# Antibody Fv variants against competence protein ComFB

The target is ComFB from Piscirickettsiaceae, possibly a single domain of it: MAMDTVHNYYERLIFNEIKEKYGDNIDENQAADMACIALNRIAPRYIRYDIDMSFYMSTDEHWEIQKRVTKAVKKAYKKVKD

The starting Fv and first reference, numbered sequentially along each chain: VH: QVQLQESGPGLVKPSETLSLTCTVSGGSISLQLDTLGWIRQPPGKGLEWIGSILFAGIILYNPSLKSRVTISVDTSKNQFSLKMNSMTAADTAVYYCARQKLTKKKKKKGDKGGLETYWGQGTLVTVSS VL: QSALTQPPSVSGAPGQRVAISCTGSSAEIRLSNYVHWYQQLPRTAPKLLIYGVSKRASGVPDRFSGSQSGTSASLVITGLQPEDEADYFCQSYDRKTRALVFGTGTKVTVL

This is the structural model for those sequences.
């Protein structure tokens, strides 16, 4: 269904950042809590296809997005470890 | 210094499966910052993109090859791989692995995004009876 | 696979200016910030010159420049030097097929 493709671009980025940077230090519930916290710290960007974003963005925009993801996930980690 | 090296057989029989591995040394693969790709070049001809692993693990294939190509990554081994089924003589080419890394580039107006690229030396794969 | 069209060859004397065009549909060029240019010397892997239409890769002299207008992108080499004799490929994203596409390639000859 076409509507099933609609999602927040940041979901995949945040989930991967959590796994890659923090996966060894957290359990599944903490990962899910971190995802919620991080997603709520970044204004959503609704799209249908992640792949098109890869090629619309300049390297400057891509770097800025990665900085936002890194910061939001780091803050989420601190909250779940408090 | 980051280096990429292709490994795999140089000779493949028709109808068989090609399996290549690219090993990254001198730095770690990050699925957040790296685009990893496979490109081929038939002798004396141009470049053909086979497929890529984009950031956050998104995989994209050349539509003309998609039915017989699989690309994968193992970040713990610092490796990514290509499998291509049903090889024919038309698949004879030099096969390259490539990495494009999103980097921080310091500027007067704050940090900006840059791109560093790395290519393997290429490996010739011949498809012959 | 569709390709981006480049002239098969261009030539110039040392010190001159040459330009290489890279032409595709509007979906391939106009809608994408992904226009890269590669230089390939004989029997070597390609080397990135220009990314994101006009940004020079590290170590690339400023006599190489890139631009885009409409359905075309261009690589310009000013002050042509003998070491610039190579094959040049553009690469972009085709939004319609969701595929990366290389140009047909251009051989630059220094006279």

All structures and binding effects here are predictions, not measurements, and may be mistaken.

## Variant 1

Heavy L102M replaces a CDR-H3 leucine resting against target T59, H62 and W63. Light R98L removes a CDR-L3 arginine that contacts target Y49 and pairs with D52. The variant is far less likely to bind, by the model. No reliable complex emerges, so the loss of leucine's shape cannot be separated from the loss of arginine's charge.

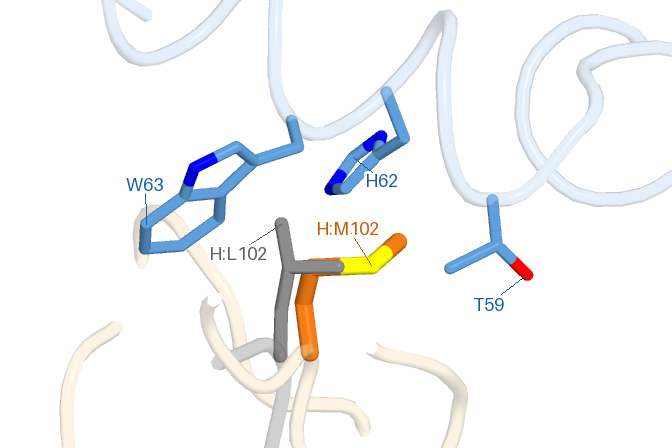
Heavy L102M near target T59, H62 and W63, with the old side chain gray, the new one orange and target residues blue. Here and below, any dashes link polar atoms that lie close in one sampled model; the text goes by what most predictions agree on, which may be fewer bonds.

## Variant 2

Heavy G113D changes a CDR-H3 glycine whose backbone hydrogen-bonds to target T59 and D60. In CDR-L1, light L31Y and N33F replace residues that respectively graze target Y56 and hydrogen-bond to its backbone. The result is a predicted loss. Light F33 contacts target Y56 and M57 and bonds to F55 through the backbone, while light Y31 stays peripheral. Heavy D113 loses the glycine's bonds and brings negative charge near target D60, a plausible cost.

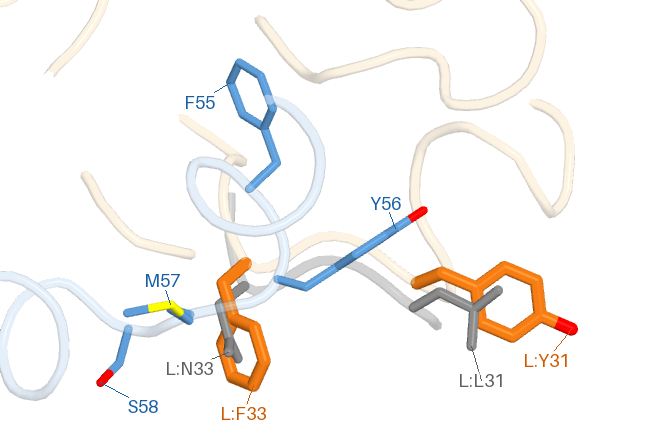
Light N33F and L31Y beside target F55, Y56 and M57.

## Variant 3

Heavy L102P and K104R alter residues touching target W63, while light Y93F removes the hydroxyl from a tyrosine that bonds to target D52 and lies against F55. Together they are predicted to destabilize the complex greatly. The model finds no dependable placement, leaving proline's backbone constraint and the missing hydroxyl as untested explanations.

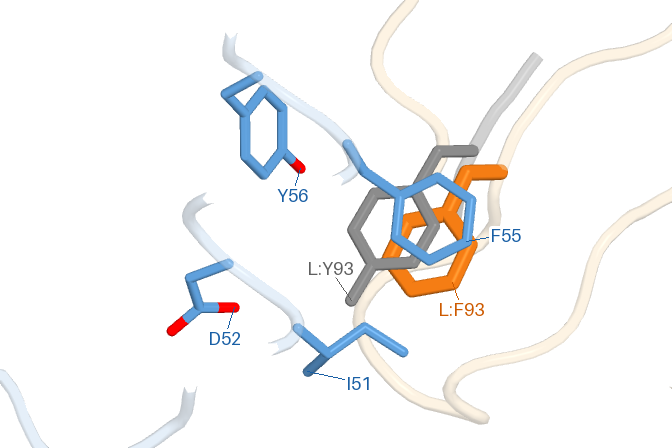
Light Y93F with target I51, D52, F55 and Y56.

## Variant 4

Heavy S30N and L31Y change CDR-H1 residues that both hydrogen-bond to target E20, the leucine through its backbone. A large predicted loss follows. Heavy N30 makes no lasting contact, Y31 merely leans on target E20, and heavy Q32 loses its bonds to target N16 and E17. The larger side chains may displace the loop from this polar stretch of helix.

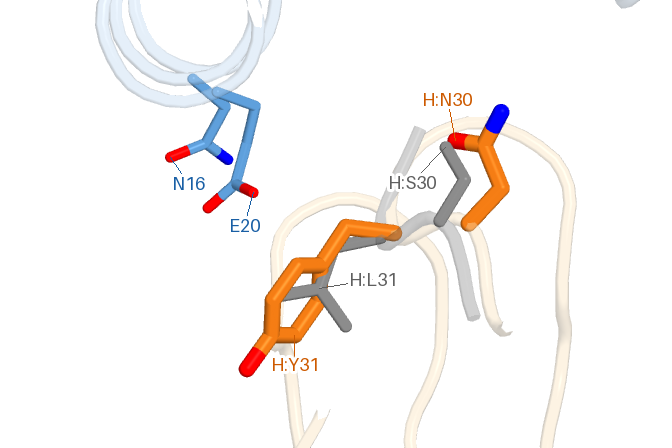
Heavy L31Y and S30N near target N16 and E20.

## Variant 5

Light Y93M and R95F replace CDR-L3 hydrogen-bond partners of target D52 and Y56, respectively. By the model, binding becomes much less likely. Light M93 contacts target I51, S54 and F55, and light F95 contacts target D52, F55 and Y56, but neither keeps its predecessor's bond. Nonpolar contact seems a poor exchange here, perhaps because the target carboxylate is covered without a polar partner.

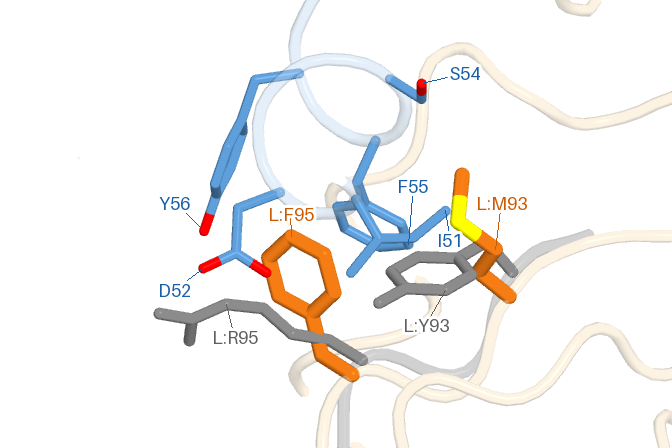
Light Y93M and R95F among target I51, D52, S54, F55 and Y56.

## Variant 6

Heavy Q32V removes hydrogen bonds to target N16, E17, Q66 and the L13 backbone. Heavy L102A trims the side chain beside target H62 and W63, and light K55E reverses a CDR-L2 charge paired with target D60. The predicted loss is severe. No trustworthy structure results, so lost bonds, a cavity and charge repulsion all remain possible causes.

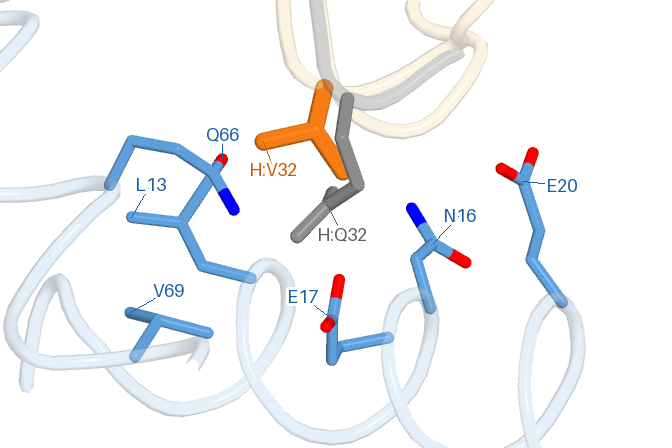
Heavy Q32V with target L13, N16, E17 and Q66.

## Variant 7

Heavy D111N and light S32H change residues that only brush target W63 and F55, respectively, and light L100P replaces a leucine against target F55. Predicted stability is essentially unchanged, and the reference stays. Light P100 keeps the contact, light H32 reaches target Y56, and heavy N111 sits clear. Heavy L54 and L60 lose touch with target F55, suggesting that those contacts are dispensable or compensated.

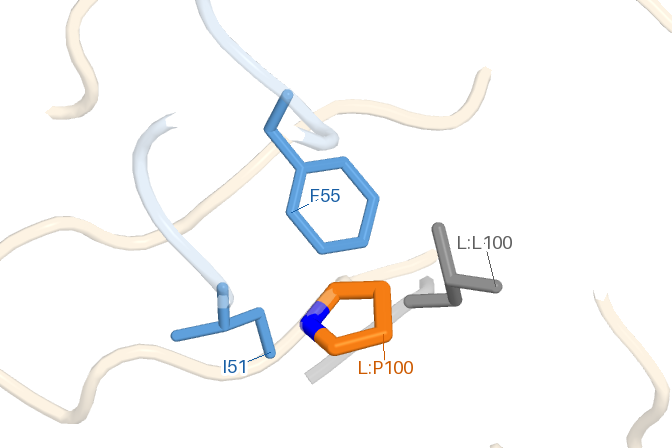
Light L100P beside target I51 and F55.

## Variant 8

Heavy L54I changes a CDR-H2 leucine against target I51 and F55, and heavy T103V a threonine at the edge of target W63. The pair is predicted to stabilize the complex and becomes the reference. Both new residues keep the same partners, so the contacts do not explain the gain, although a subtly better hydrophobic fit is conceivable.

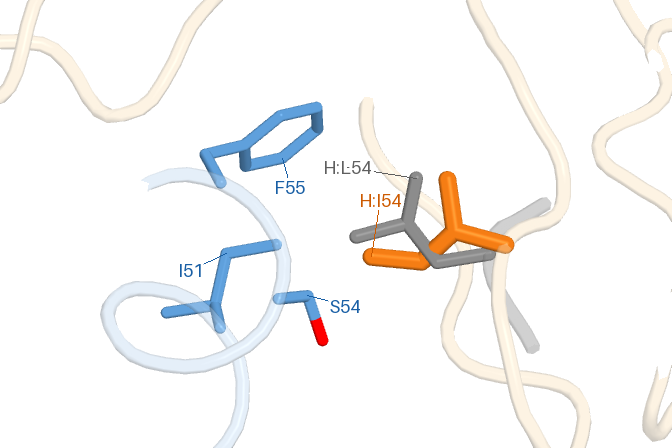
Heavy L54I with target I51, S54 and F55.

## Variant 9

Heavy Q32N shortens the amide bonded to target L13, N16, E17 and Q66. Heavy I58S and K104E replace residues touching target R12 and W63, respectively. This variant is more likely to bind, by the model, and all three substitutions are carried forward.

Heavy N32 keeps its bonds to target N16 and the L13 backbone but releases E17 and Q66. Heavy S58 bonds to target R12, and heavy E104 still touches target W63. Heavy L31 and A56 gain contacts with target N16, so the shorter residues may let the loops settle closer to this helix.

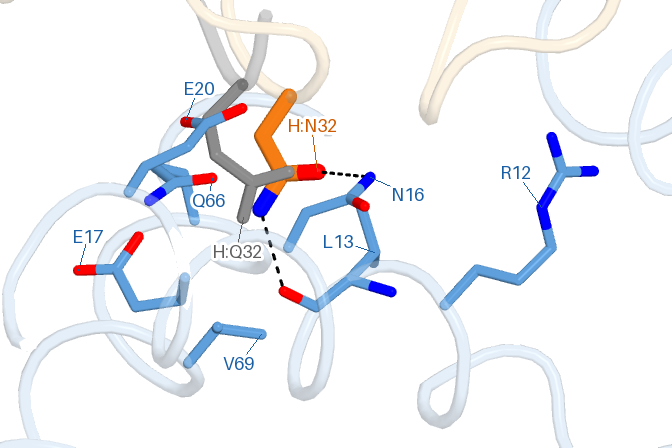
Heavy Q32N near target L13, N16, E17 and Q66.

## Variant 10

Heavy L31I and N32Q alter residues against target N16, heavy G113A adds a methyl beside target T59 and D60, and light R98S shortens a side chain touching target Y49. The model predicts strong destabilization. Heavy Q32 regains target Q66, but heavy I31 loses the bond to target E20 and light S98 makes only faint contact. Heavy A113 keeps its backbone bonds, yet light K55 loses its bonds to target T59 and D60, possibly crowded by the methyl.

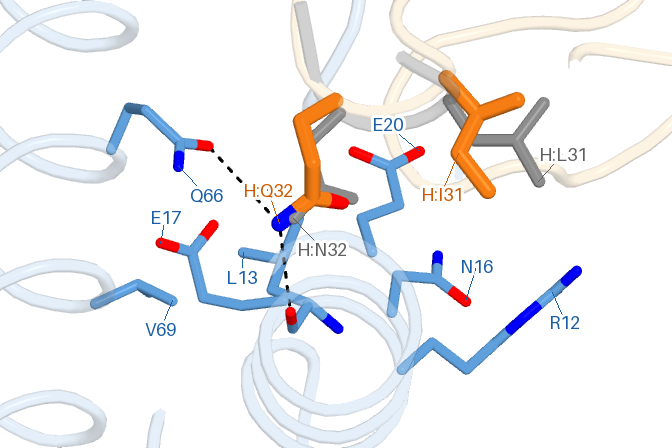
Heavy N32Q and L31I with target L13, N16, E20 and Q66.

## Variant 11

Heavy S30M and light Y93E replace hydrogen-bond donors to target E20 and D52, respectively. Heavy G57A changes a residue skimming target R12, and light S32D one skimming target F55 and Y56. Together they bring a large predicted loss. Heavy M30 and light E93 touch target E20 and F55, respectively, without hydrogen bonds. Heavy A57 stays marginal and light D32 disengages. Leaving target carboxylates without their donors is a likely contributor.

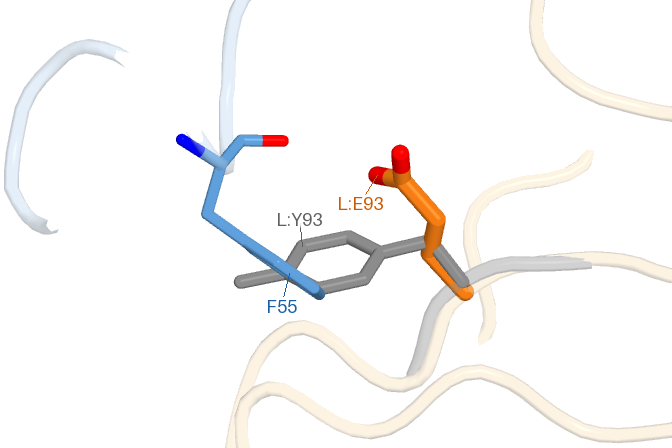
Light Y93E near target F55, with the old binder laid onto the new pose.

## Variant 12

Heavy G57D and V103Y change residues lightly touching target R12 and W63. Heavy K112H and G113R replace residues whose backbones bond to target D60; the lysine also pairs with target E64. Binding is far less likely, by the model.

Salt bridges form from heavy D57 to target R12 and from heavy R113 to target D60 and E64, while heavy Y103 stays peripheral. However, the backbone bonds to target D60 disappear, heavy H112 disengages, and light K55 loses its salt bridge. The new ion pairs apparently cannot replace the close approach of the loop.

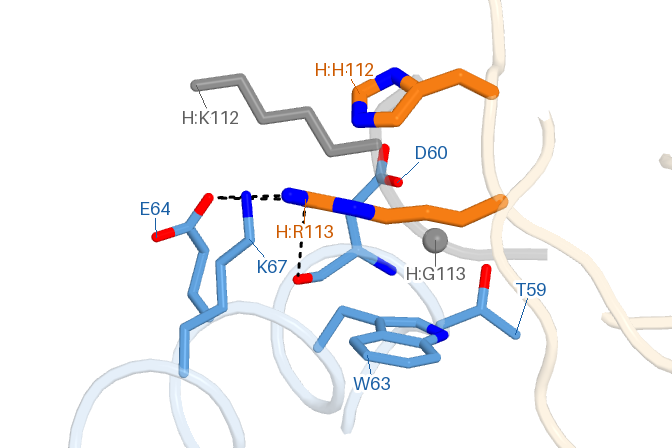
Heavy G113R and K112H with target T59, D60, W63, E64 and K67.

## Variant 13

Heavy K107E alters a residue with no persistent target contact, heavy D111E lengthens an acid near target D60, and light S32P changes a serine brushing target F55 and Y56. The prediction hardly moves, and none is kept. All three new residues touch the target faintly or not at all, which probably explains the tolerance.

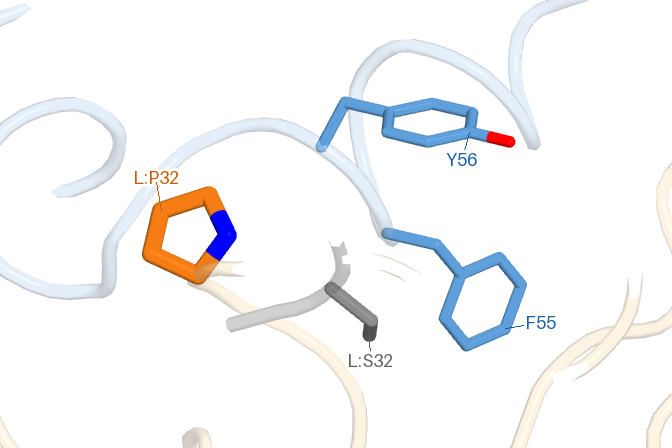
Light S32P beside target F55 and Y56.

## Variant 14

Heavy L102W enlarges the residue against target T59, H62 and W63, while heavy V103I and E104D alter neighbors bordering target W63. These substitutions are predicted to destabilize the complex sharply. Heavy I103 and D104 keep their contacts, but heavy W102 loses target W63, and heavy K112 loses its bonds to target D60 and E64. The indole may fit poorly and shift CDR-H3.

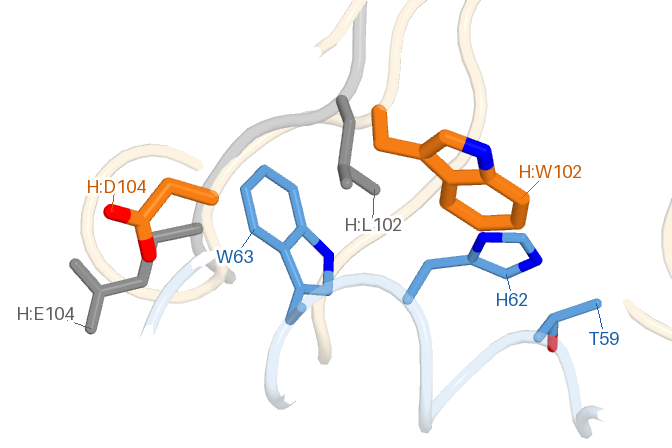
Heavy L102W and E104D with target T59, H62 and W63.

## Variant 15

Heavy I54W enlarges the residue against target I51 and F55, and heavy A56G trims one that touches target L13 and bonds through its backbone to R12 and N16. Heavy D111E and K112R lengthen residues near target D60. The combination gives a predicted gain and becomes the reference.

Heavy W54 contacts target I51 and hydrogen-bonds to S54, while heavy G56 keeps only the bond to target N16. Heavy R112 retains the backbone bond to target D60 without the E64 salt bridge, and heavy E111 stays marginal. Light N33 gains contacts with target F55 and M57. An indole offering both nonpolar surface and a donor may suit this patch, though its contribution is not isolated.

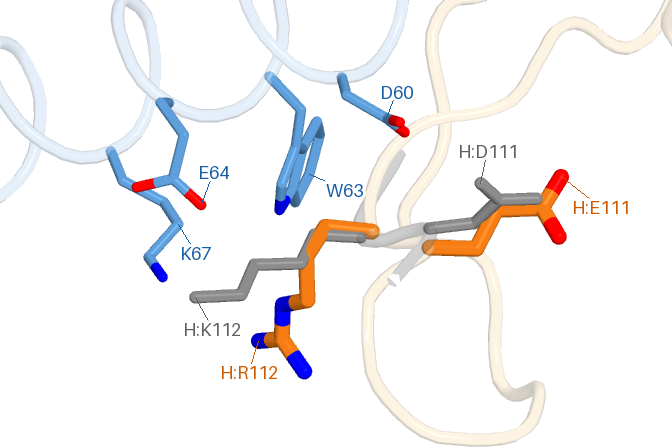
Heavy K112R and D111E near target D60, W63, E64 and K67.

## Variant 16

Heavy L31W and L33A replace leucines against target N16 and Q66, respectively. Heavy G56I and G114P replace glycines, the first bonded to target N16 and the second grazing T59. The predicted loss is large. Heavy W31 keeps its bond to target E20, and heavy I56 reaches target Y9, R12, L13 and D50 but loses N16. Heavy A33 and P114 disengage, heavy L102 leaves target W63, and heavy G113 loses its bond to target T59. Proline may distort this part of CDR-H3.

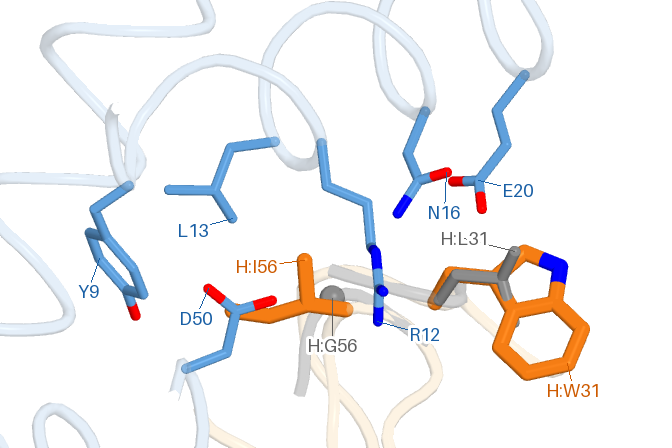
Heavy G56I and L31W with target Y9, R12, L13, N16, E20 and D50.

## What the predictions favor

The best design is variant 15, which carries heavy Q32N, L54W, A56G, I58S, T103V, K104E, D111E and K112R and is far more likely to bind than the start, by the model: VH: QVQLQESGPGLVKPSETLSLTCTVSGGSISLNLDTLGWIRQPPGKGLEWIGSIWFGGSILYNPSLKSRVTISVDTSKNQFSLKMNSMTAADTAVYYCARQKLVEKKKKKGERGGLETYWGQGTLVTVSS VL: QSALTQPPSVSGAPGQRVAISCTGSSAEIRLSNYVHWYQQLPRTAPKLLIYGVSKRASGVPDRFSGSQSGTSASLVITGLQPEDEADYFCQSYDRKTRALVFGTGTKVTVL

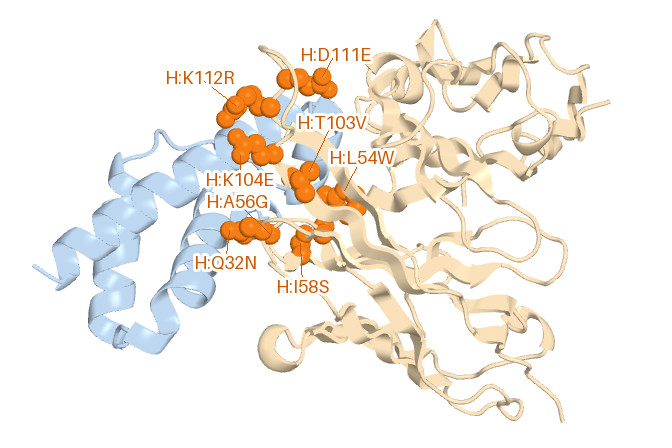
The final complex, with the target pale blue, the binder pale orange and side chains that differ from the start as orange spheres.

Because substitutions come in groups, preferences at single positions are inferences. Along target L13, N16 and E20, the predictions favor compact polar residues at heavy 30 and 32, with leucine at heavy 31 and a small residue at heavy 56. Around target I51 to Y56, they favor hydrophobic bulk at heavy 54 alongside hydrogen-bond donors at light N33, Y93 and R95, with light R98 against target Y49.

At target T59, D60, H62 and W63, they favor leucine at heavy 102, a long basic residue at heavy 112, glycine at heavy 113, and light K55 paired with target D60. Peripheral positions such as heavy 107, heavy 111 and light 32 appear more tolerant. The changes to avoid are replacing heavy L102, adding a side chain at heavy G113, removing the donors to target E20 and D52, and trading the loops' backbone hydrogen bonds for extra bulk or salt bridges.